# Reshaping a minibinder against the Bacteroidota S23 ribosomal protein

The target was the S23 ribosomal protein from Bacteroidota, or possibly one domain of it: MGFKFEKLIAWQKALGLSADIHELTLNFPQDEKYILTSQIKRAADSINLNIAEGSTGQTNKQFSVFLGYAIRSGIEVIACLHTAKKRGLIDLENFNKNYDRTEEVIKITQGLRNSLRNGDQSVD

The starting design was a 67-residue minibinder: QRYAYIQAGVFFLQQHNIDIEKITAEEFQSLVLKKAPKDTKFFKYMKSLSKEEVQSFFDDLKKQYLQ

Backbone model:
């Protein structure tokens, strides 16, 4: 039985996305290292780290806050993917693949967050 | 939405230190109705399930939790 977050689908998928983004950036030019490369990797890693941190909370409310942070980090990955594509750093196939994987993580994380909240619509 | 509720169930088990292998599906449903916040979608979902539906949910929850 590991840590609480290890059994969460959202965390498992977010961890996989971190690996995918790492692989994606291996071919980015060195002059992007401290700009786009660092931005997208930080955002991708933040998803799973926020899920893990939130899972240590004692309440659904506390977990929901961290799941919100994870979702915002996922949105940042999407923006970085668009930037990378626009700069010619990734082709359409890699853009679509990582976009879809990021969107899946966002949707799964938002679904978990919604299940822990009341019936009010989220603005996120 | 099924993935969302499975994940909420995983969190619930951990939150309350429940050994999923020592309870039945009906006992799990009862624990959720007793201990989970009543205003959450997860609570309302679990409250709505028939015996057959809660058994199906619990089987899926066990698969995720015990993997």
């Amino acid at each position: 039985m590991g840590f609480k977050f290890e059994k969460l689908i959202a965390w498992q998928k977010a961890l996989g996305l971190s690996a995918d983004i790492h692989e994606l950036t291996l071919n980015f030019p060195q002059d992007e290292k401290y700009i786009l490369t660092s931005q997208i990797k930080r955002a991708a890693d933040s998803i799973n780290l926020n899920i893990a941190e939130g899972s240590t909370g004692q309440t659904n409310k506390q977990f929901s806050v961290f799941l919100g942070y994870a979702i915002r980090s996922g949105i940042e990955v999407i923006a970085c993917l668009h930037t990378a594509k626009k700069r010619g750093l990734i082709d359409l196939e890699n853009f679509n693949k990582n976009y879809d994987r990021t969107e899946e993580v966002i949707k799964i994380t938002q679904g978990l967050r919604n299940s822990l909240r009341n019936g009010d619509q989220s603005v996120d | 939405q099924r993935y969302a509720y499975i994940q909420a169930g995983v969190f619930f088990l951990q939150q309350h230190n429940i050994d999923i292998e020592k309870i039945t599906a009906e006992e799990f449903q009862s624990l959720v109705l007793k201990k989970a916040p009543k205003d959450t979608k997860f609570f309302k979902y679990m409250k709505s399930l028939s015996k057959e539906e809660v058994q199906s949910f619990f089987d899926d929850l066990k698969k995720q939790y015990l993997q």

The site joined three stretches of the target: K4 to Q12, G54 to F63, and I108 to G119. The binder laid its first helix across all three, while its residues 39 to 42 met target S115 to G119 and its C-terminal end lay beside target K7, I9 and Q12. All structures and changes in binding described here came from prediction, not measurement.

## Round 1: Y3I/A8I/V10F

In the binder's first helix, Y3 rested on target I9, A8 grazed target L112, S115 and L116, and V10 lay against target K7 and L8. Together, the substitutions were expected to hurt. The variant could not be placed reliably, so no contacts explained the result.

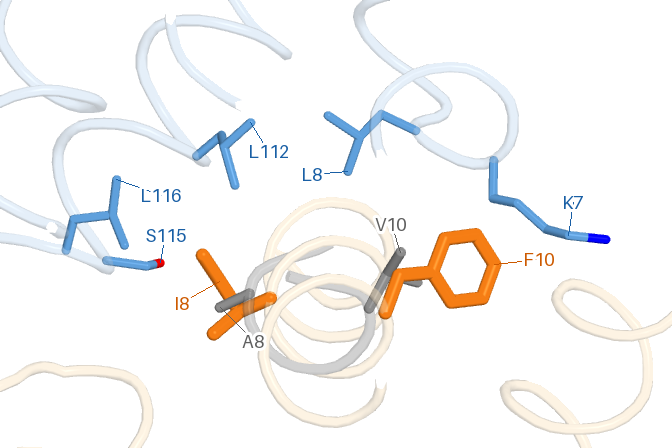
A8I and V10F near target K7, L8 and L112, with old side chains gray, new ones orange and target residues blue. Each close-up shows one of several predicted models, with close polar atoms joined by dashes; some don't hold up in repeat predictions, and the text doesn't count them.

## Round 2: Q7L/F11H/D39I

Binder Q7 hydrogen-bonded to the backbone of target I9, A10 and I108. F11 packed against target S55, N60 and F63, and loop residue D39 against target N118. This set was expected to hurt badly, and its placement was uncertain. Leucine's inability to form side-chain hydrogen bonds may have contributed.

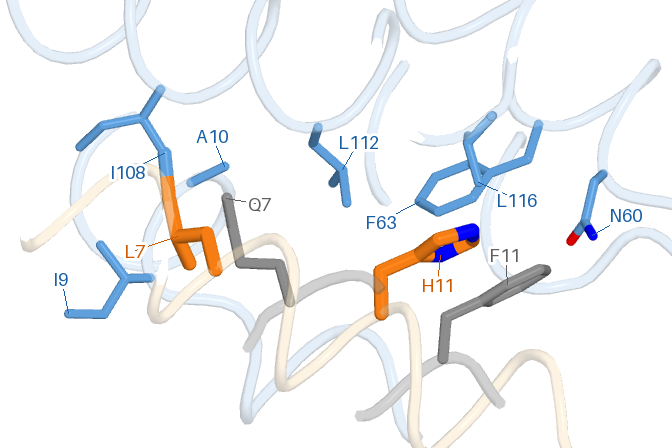
F11H and Q7L with target I9, A10, N60 and F63.

## Round 3: F11W

Still on the starting design, the binder's phenylalanine facing target S55, N60 and F63 became tryptophan. The change was expected to help, giving a new best design so far. W11 kept target S55 and F63, reached L116 and hydrogen-bonded to N60. Its larger ring, which carries an NH donor, probably suited this mixed nonpolar and polar patch. Binder Q15 also gained a hydrogen bond to target K4.

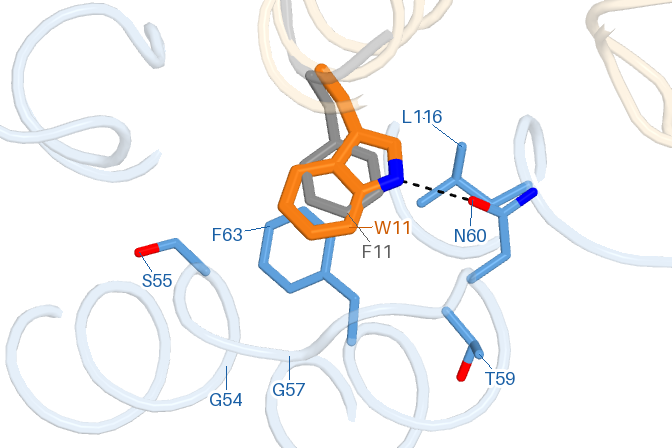
F11W among target S55, N60, F63 and L116.

## Round 4: A4I/D39Q/F42L

Binder A4 sat on target G111, D39 hydrogen-bonded to target N118, and F42, in the third helix, shared a backbone hydrogen bond with target S115. Replacing them was expected to hurt considerably. I4 and Q39 kept their neighbors, but L42 lost steady contact and binder Q7 lost its bond to target I9. Extra bulk against G111 may have displaced the first helix, though A4I was not tested alone.

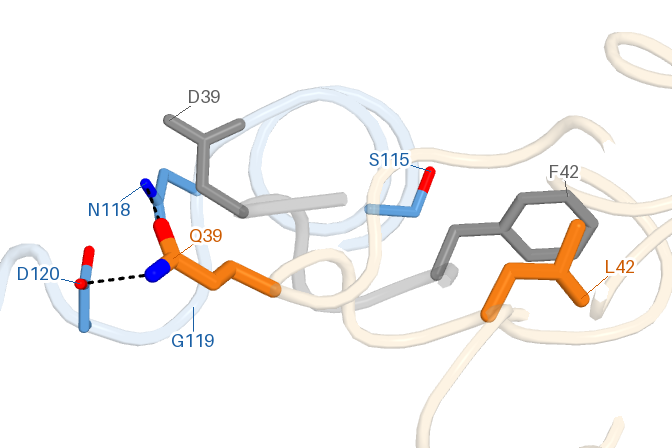
D39Q and F42L beside target S115 and N118.

## Round 5: Y3E/W11Y/K41D

Binder Y3 touched target I9 and I108, W11 filled the patch around target F63, and K41 met target S115 and S122. The combination was expected to hurt greatly. Of those target partners, E3 retained only I9, Y11 only F63 and D41 only S115, suggesting a generally thinner interface.

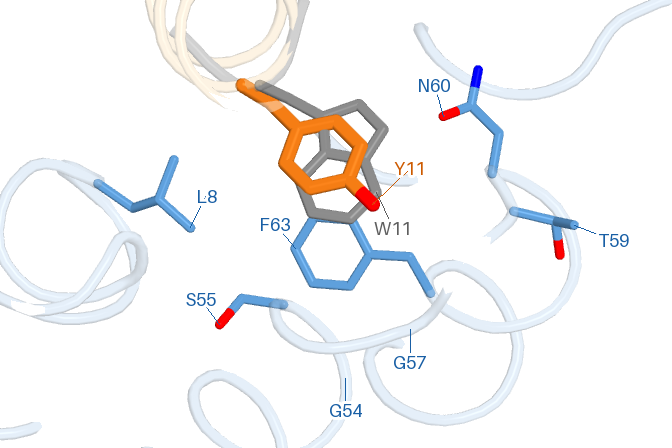
W11Y facing target S55, N60 and F63.

## Round 6: Q1M

The binder's first residue had no lasting contact with the target. Methionine there was expected to hurt. It found no partner either, and although binder Q15 lost its hydrogen bond to target K4, the connection was unclear.

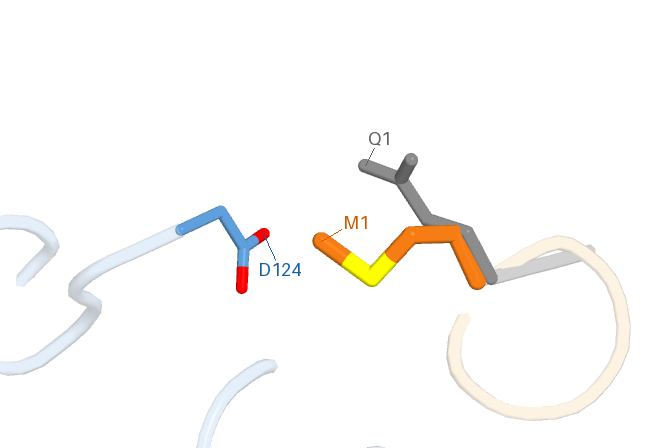
Q1M with target D124.

## Round 7: Y3I/I23V/K41N

Binder Y3 lay on target I9 and I108, loop residue I23 had no stable partner, and K41 touched target S115 and hydrogen-bonded to S122. These substitutions were expected to help and were carried forward. I3 kept target I9, while V23 stayed unengaged. N41 hydrogen-bonded to the backbone of target N114 and R117. A short amide plausibly suited the backbone exposed at this target helix's end, but its contribution was not isolated.

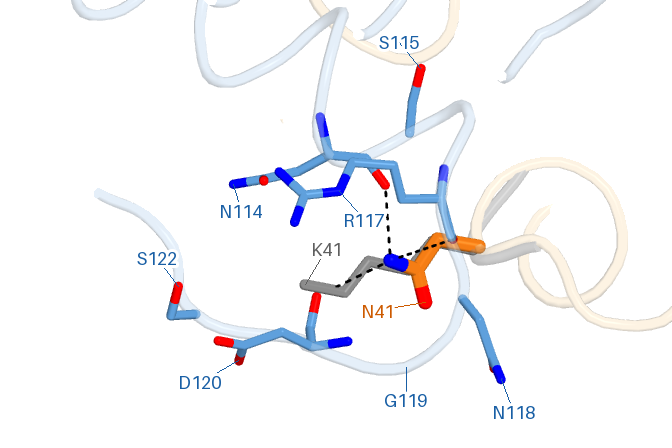
K41N near target N114, S115, R117 and S122.

## Round 8: Y5H/A8M/D39Q

Binder Y5 leaned on target S115, A8 skimmed target L112, S115 and L116, and D39 met target N118. The trio was expected to hurt severely. M8 reached target S115 and L116, and Q39 kept N118, but binder H5, T40 and N41 all lost packing. Methionine may have crowded them away.

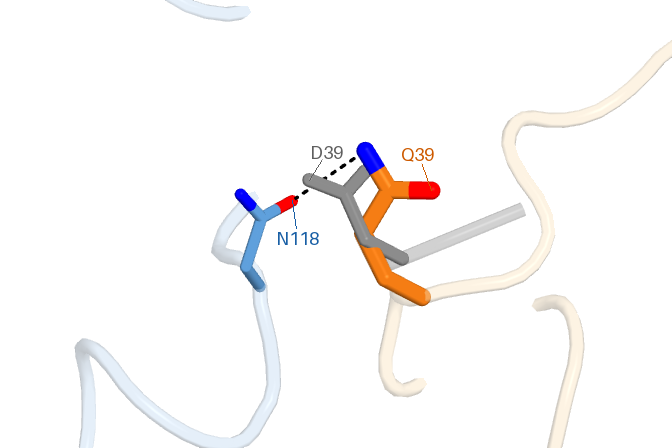
D39Q beside target N118.

## Round 9: Q1Y

Binder Q1 now brushed target Q121 and D124. A tyrosine in its place was expected to hurt. Y1 merely grazed D124, which left the outcome unexplained.

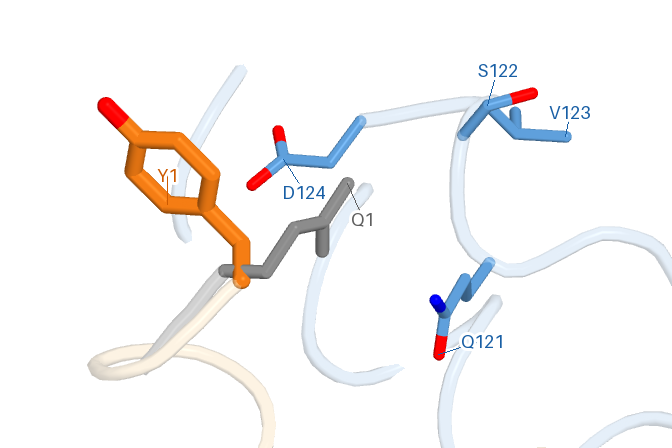
Q1Y near target Q121 and D124.

## Round 10: D39H/T40W/Q67T

In the binder's loops, D39 touched target N118, T40 rested on target L116, and Q67 lightly met target K7 and Q12. The substitutions were expected to hurt. H39 and T67 changed little, while W40 spread over target N60, L116 and R117. Binder Q15 lost its bond to the backbone of target Q58, so the added bulk may have disturbed the neighboring fit.

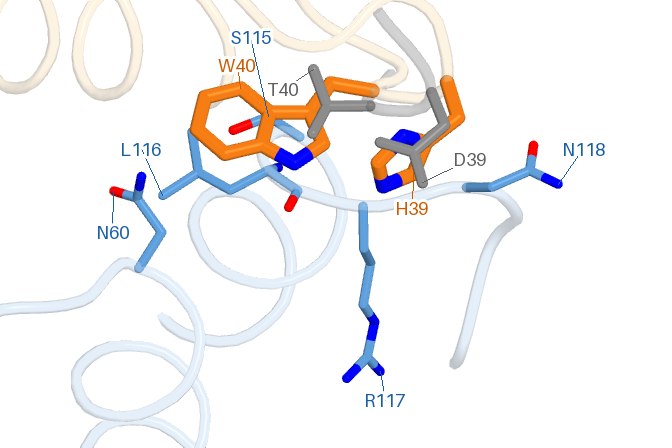
T40W and D39H with target N60, L116, R117 and N118.

## Round 11: V10I/Q14D/Y65D

Binder V10 packed against target K7 and L8, Q14 bonded to the backbone of target K4, and Y65, in the fourth helix, lay on target K7. Expected to help, this variant became the best design so far. I10 extended to target K4, D14 packed against that lysine, and D65 formed a salt bridge with it. Fuller packing and complementary charge probably outweighed the hydrogen bonds lost at binder positions 14 and 15.

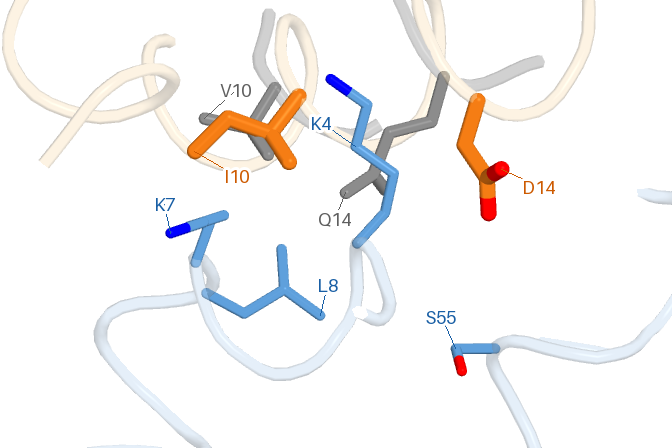
V10I and Q14D against target K4, K7 and L8.

## Round 12: I3Y/D39G/Q64R

Binder I3 touched target I9, and D39 skimmed target R117 and N118. Q64 packed against target I9 and hydrogen-bonded to Q12 and the K7 backbone. Changing all three was expected to hurt greatly, and no dependable binding geometry emerged. Arginine near target K7 or a looser glycine loop could have been responsible.

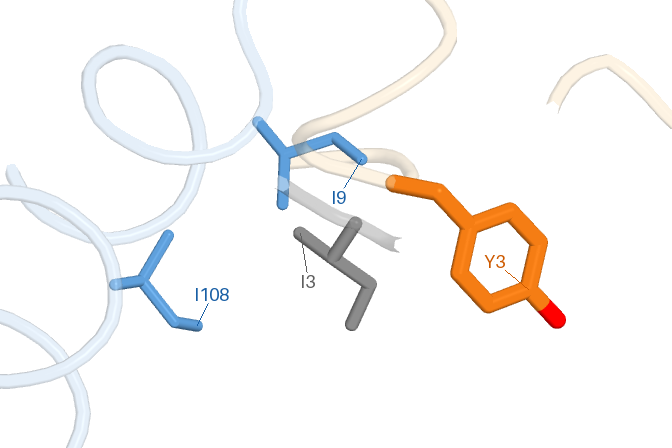
I3Y near target I9 and I108, with the variant laid onto the earlier design's pose.

## Round 13: Q7T

Binder Q7 bonded to the backbone of target I9, A10 and I108 while packing against I9 and L112. This single substitution was expected to hurt badly. The binder could no longer be placed with confidence, perhaps because short, branched threonine could not reach those backbone groups.

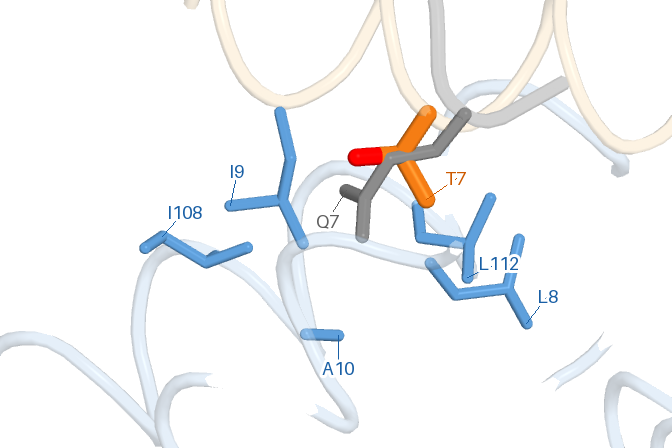
Q7T among target I9, A10, I108 and L112.

## Round 14: L13V/D14N/N41M

Binder L13 grazed target K4, D14 packed against it, and N41 bonded to the backbone of target N114 and G119. The set was expected to hurt substantially. V13 and N14 kept similar contacts, but M41 lost those side-chain bonds. That loss and the removal of negative charge beside K4 were both plausible causes.

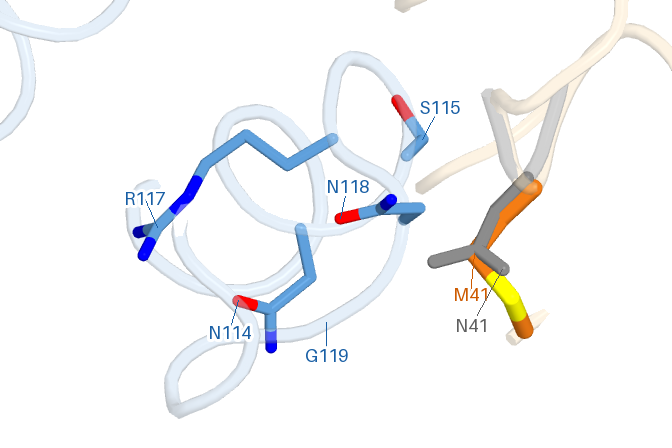
N41M beside target N114, S115, R117 and G119.

## Round 15: D39H

Binder D39 made only glancing contact with target R117 and N118. Histidine was expected to make little difference and was not kept. It packed against N118 and added a backbone hydrogen bond with target G119, showing that extra contacts need not improve predicted binding.

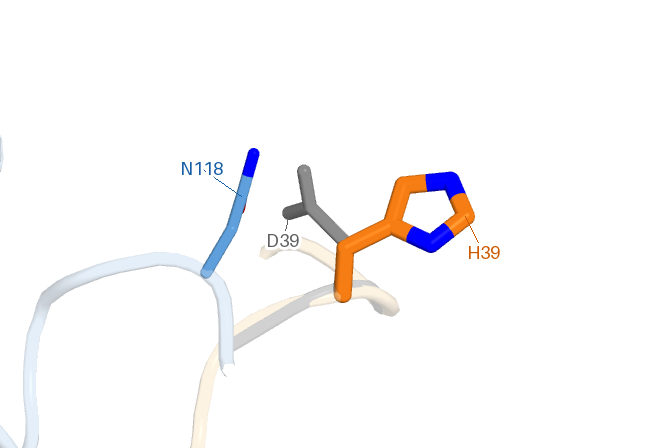
D39H next to target N118.

## Round 16: Q7D

Aspartate replaced the binder glutamine that bridged the backbone of target I9, A10 and I108. It was expected neither to help nor to hurt, and Q7 stayed. D7 lost the I108 bond but kept those to I9 and A10, and binder I3 and I6 gained packing. A carboxylate can accept hydrogen bonds from backbone NH groups, which may have been this position's main job.

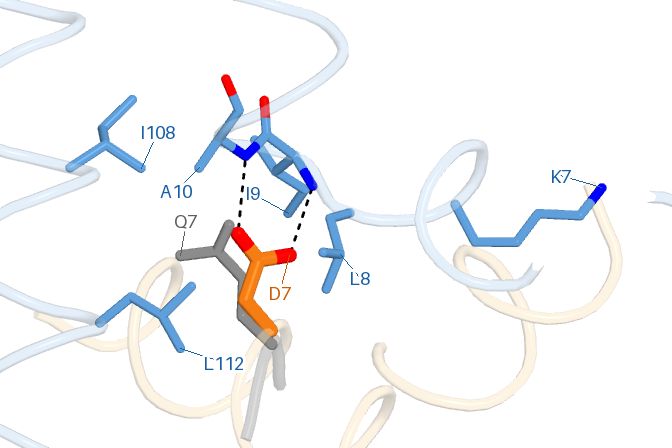
Q7D with target L8, I9, A10 and L112.

## Round 17: W11F/D14Q/N41G

Binder W11 hydrogen-bonded to target N60, D14 lay on target K4, and N41 held the backbone of target N114 and G119. Binding was expected to stay about level, so the variant was set aside. F11 packed broadly, including on target T59 and L116, Q14 bonded to the backbone of target S55, and G41 to that of target S115. These contacts may have offset the lost bonds.

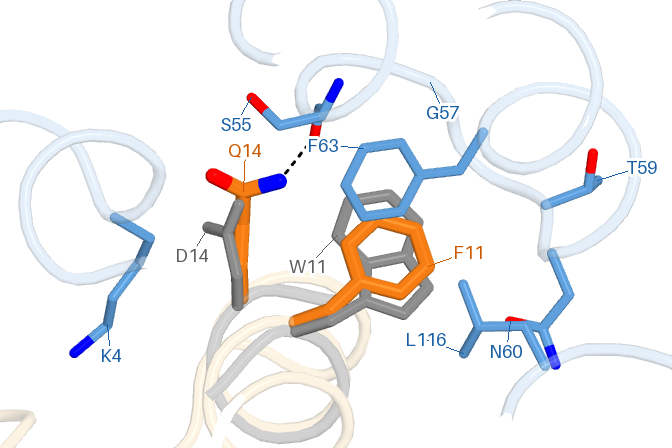
W11F and D14Q near target K4, S55, N60 and F63.

## Round 18: I10V

Binder I10, touching target K4, K7 and L8, returned to valine. The reversal was expected to hurt. V10 no longer reached K4, suggesting that isoleucine's extra carbon had supplied part of the gain in round 11.

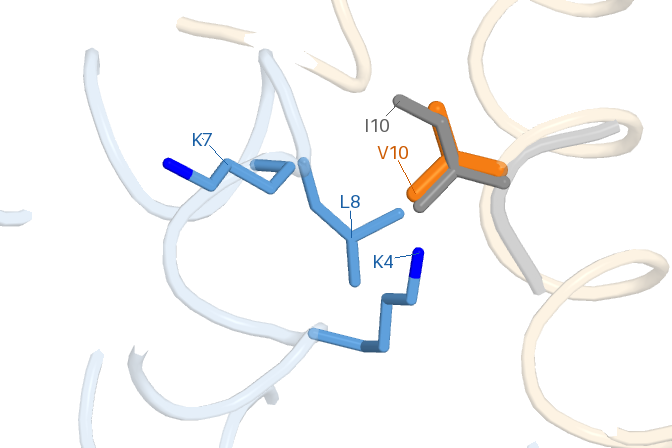
I10V against target K4, K7 and L8.

## Round 19: T40S/N41G/D65Y

Binder T40 rested on target L116, N41 bonded to the nearby target backbone, and D65 paired with target K4. The substitutions were expected to hurt heavily. S40 made only faint contact, G41 had just a backbone bond to target S115, and Y65 traded the salt bridge for hydrogen bonds and packing. Any of these changes could have contributed.

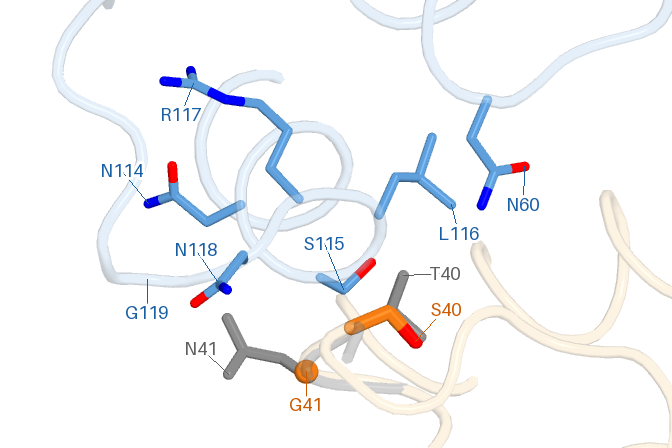
N41G and T40S beside target N114, S115, L116 and R117.

## What this target wants from a binder

The overall best design carried Y3I/V10I/F11W/Q14D/I23V/K41N/Y65D, had a confidently modelled interface, and was predicted to bind far better than the start: QRIAYIQAGIWFLDQHNIDIEKVTAEEFQSLVLKKAPKDTNFFKYMKSLSKEEVQSFFDDLKKQDLQ

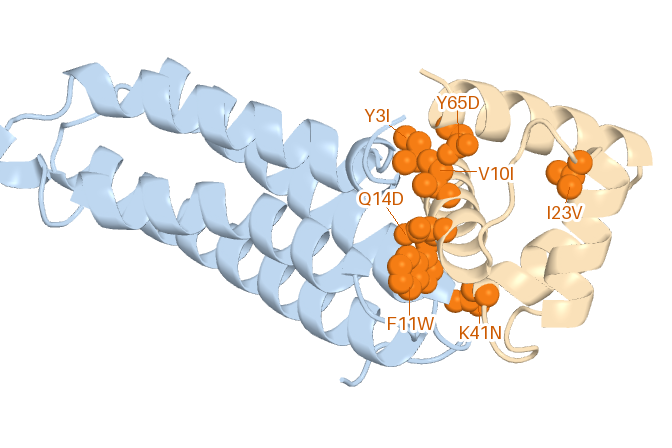
The final complex, with the target pale blue, the binder pale orange and the substituted side chains as orange spheres.

The predictions favored an interface carried by the binder's first helix. Position 7 suited a hydrogen-bond acceptor able to reach the backbone of target I9 and A10, either glutamine or aspartate. Position 10 preferred isoleucine to valine against target K4, K7 and L8. Position 11 suited a large aromatic ring near target F63: tryptophan helped on its own, although phenylalanine kept pace in one combination.

Less certainly, because they arrived in groups, the predictions favored acidic residues at binder positions 14 and 65 around target K4, and asparagine at 41 against the target backbone near N114. They disfavored threonine at binder position 7, methionine or tyrosine at 1, and combinations that added bulk at 4, 8 or 40.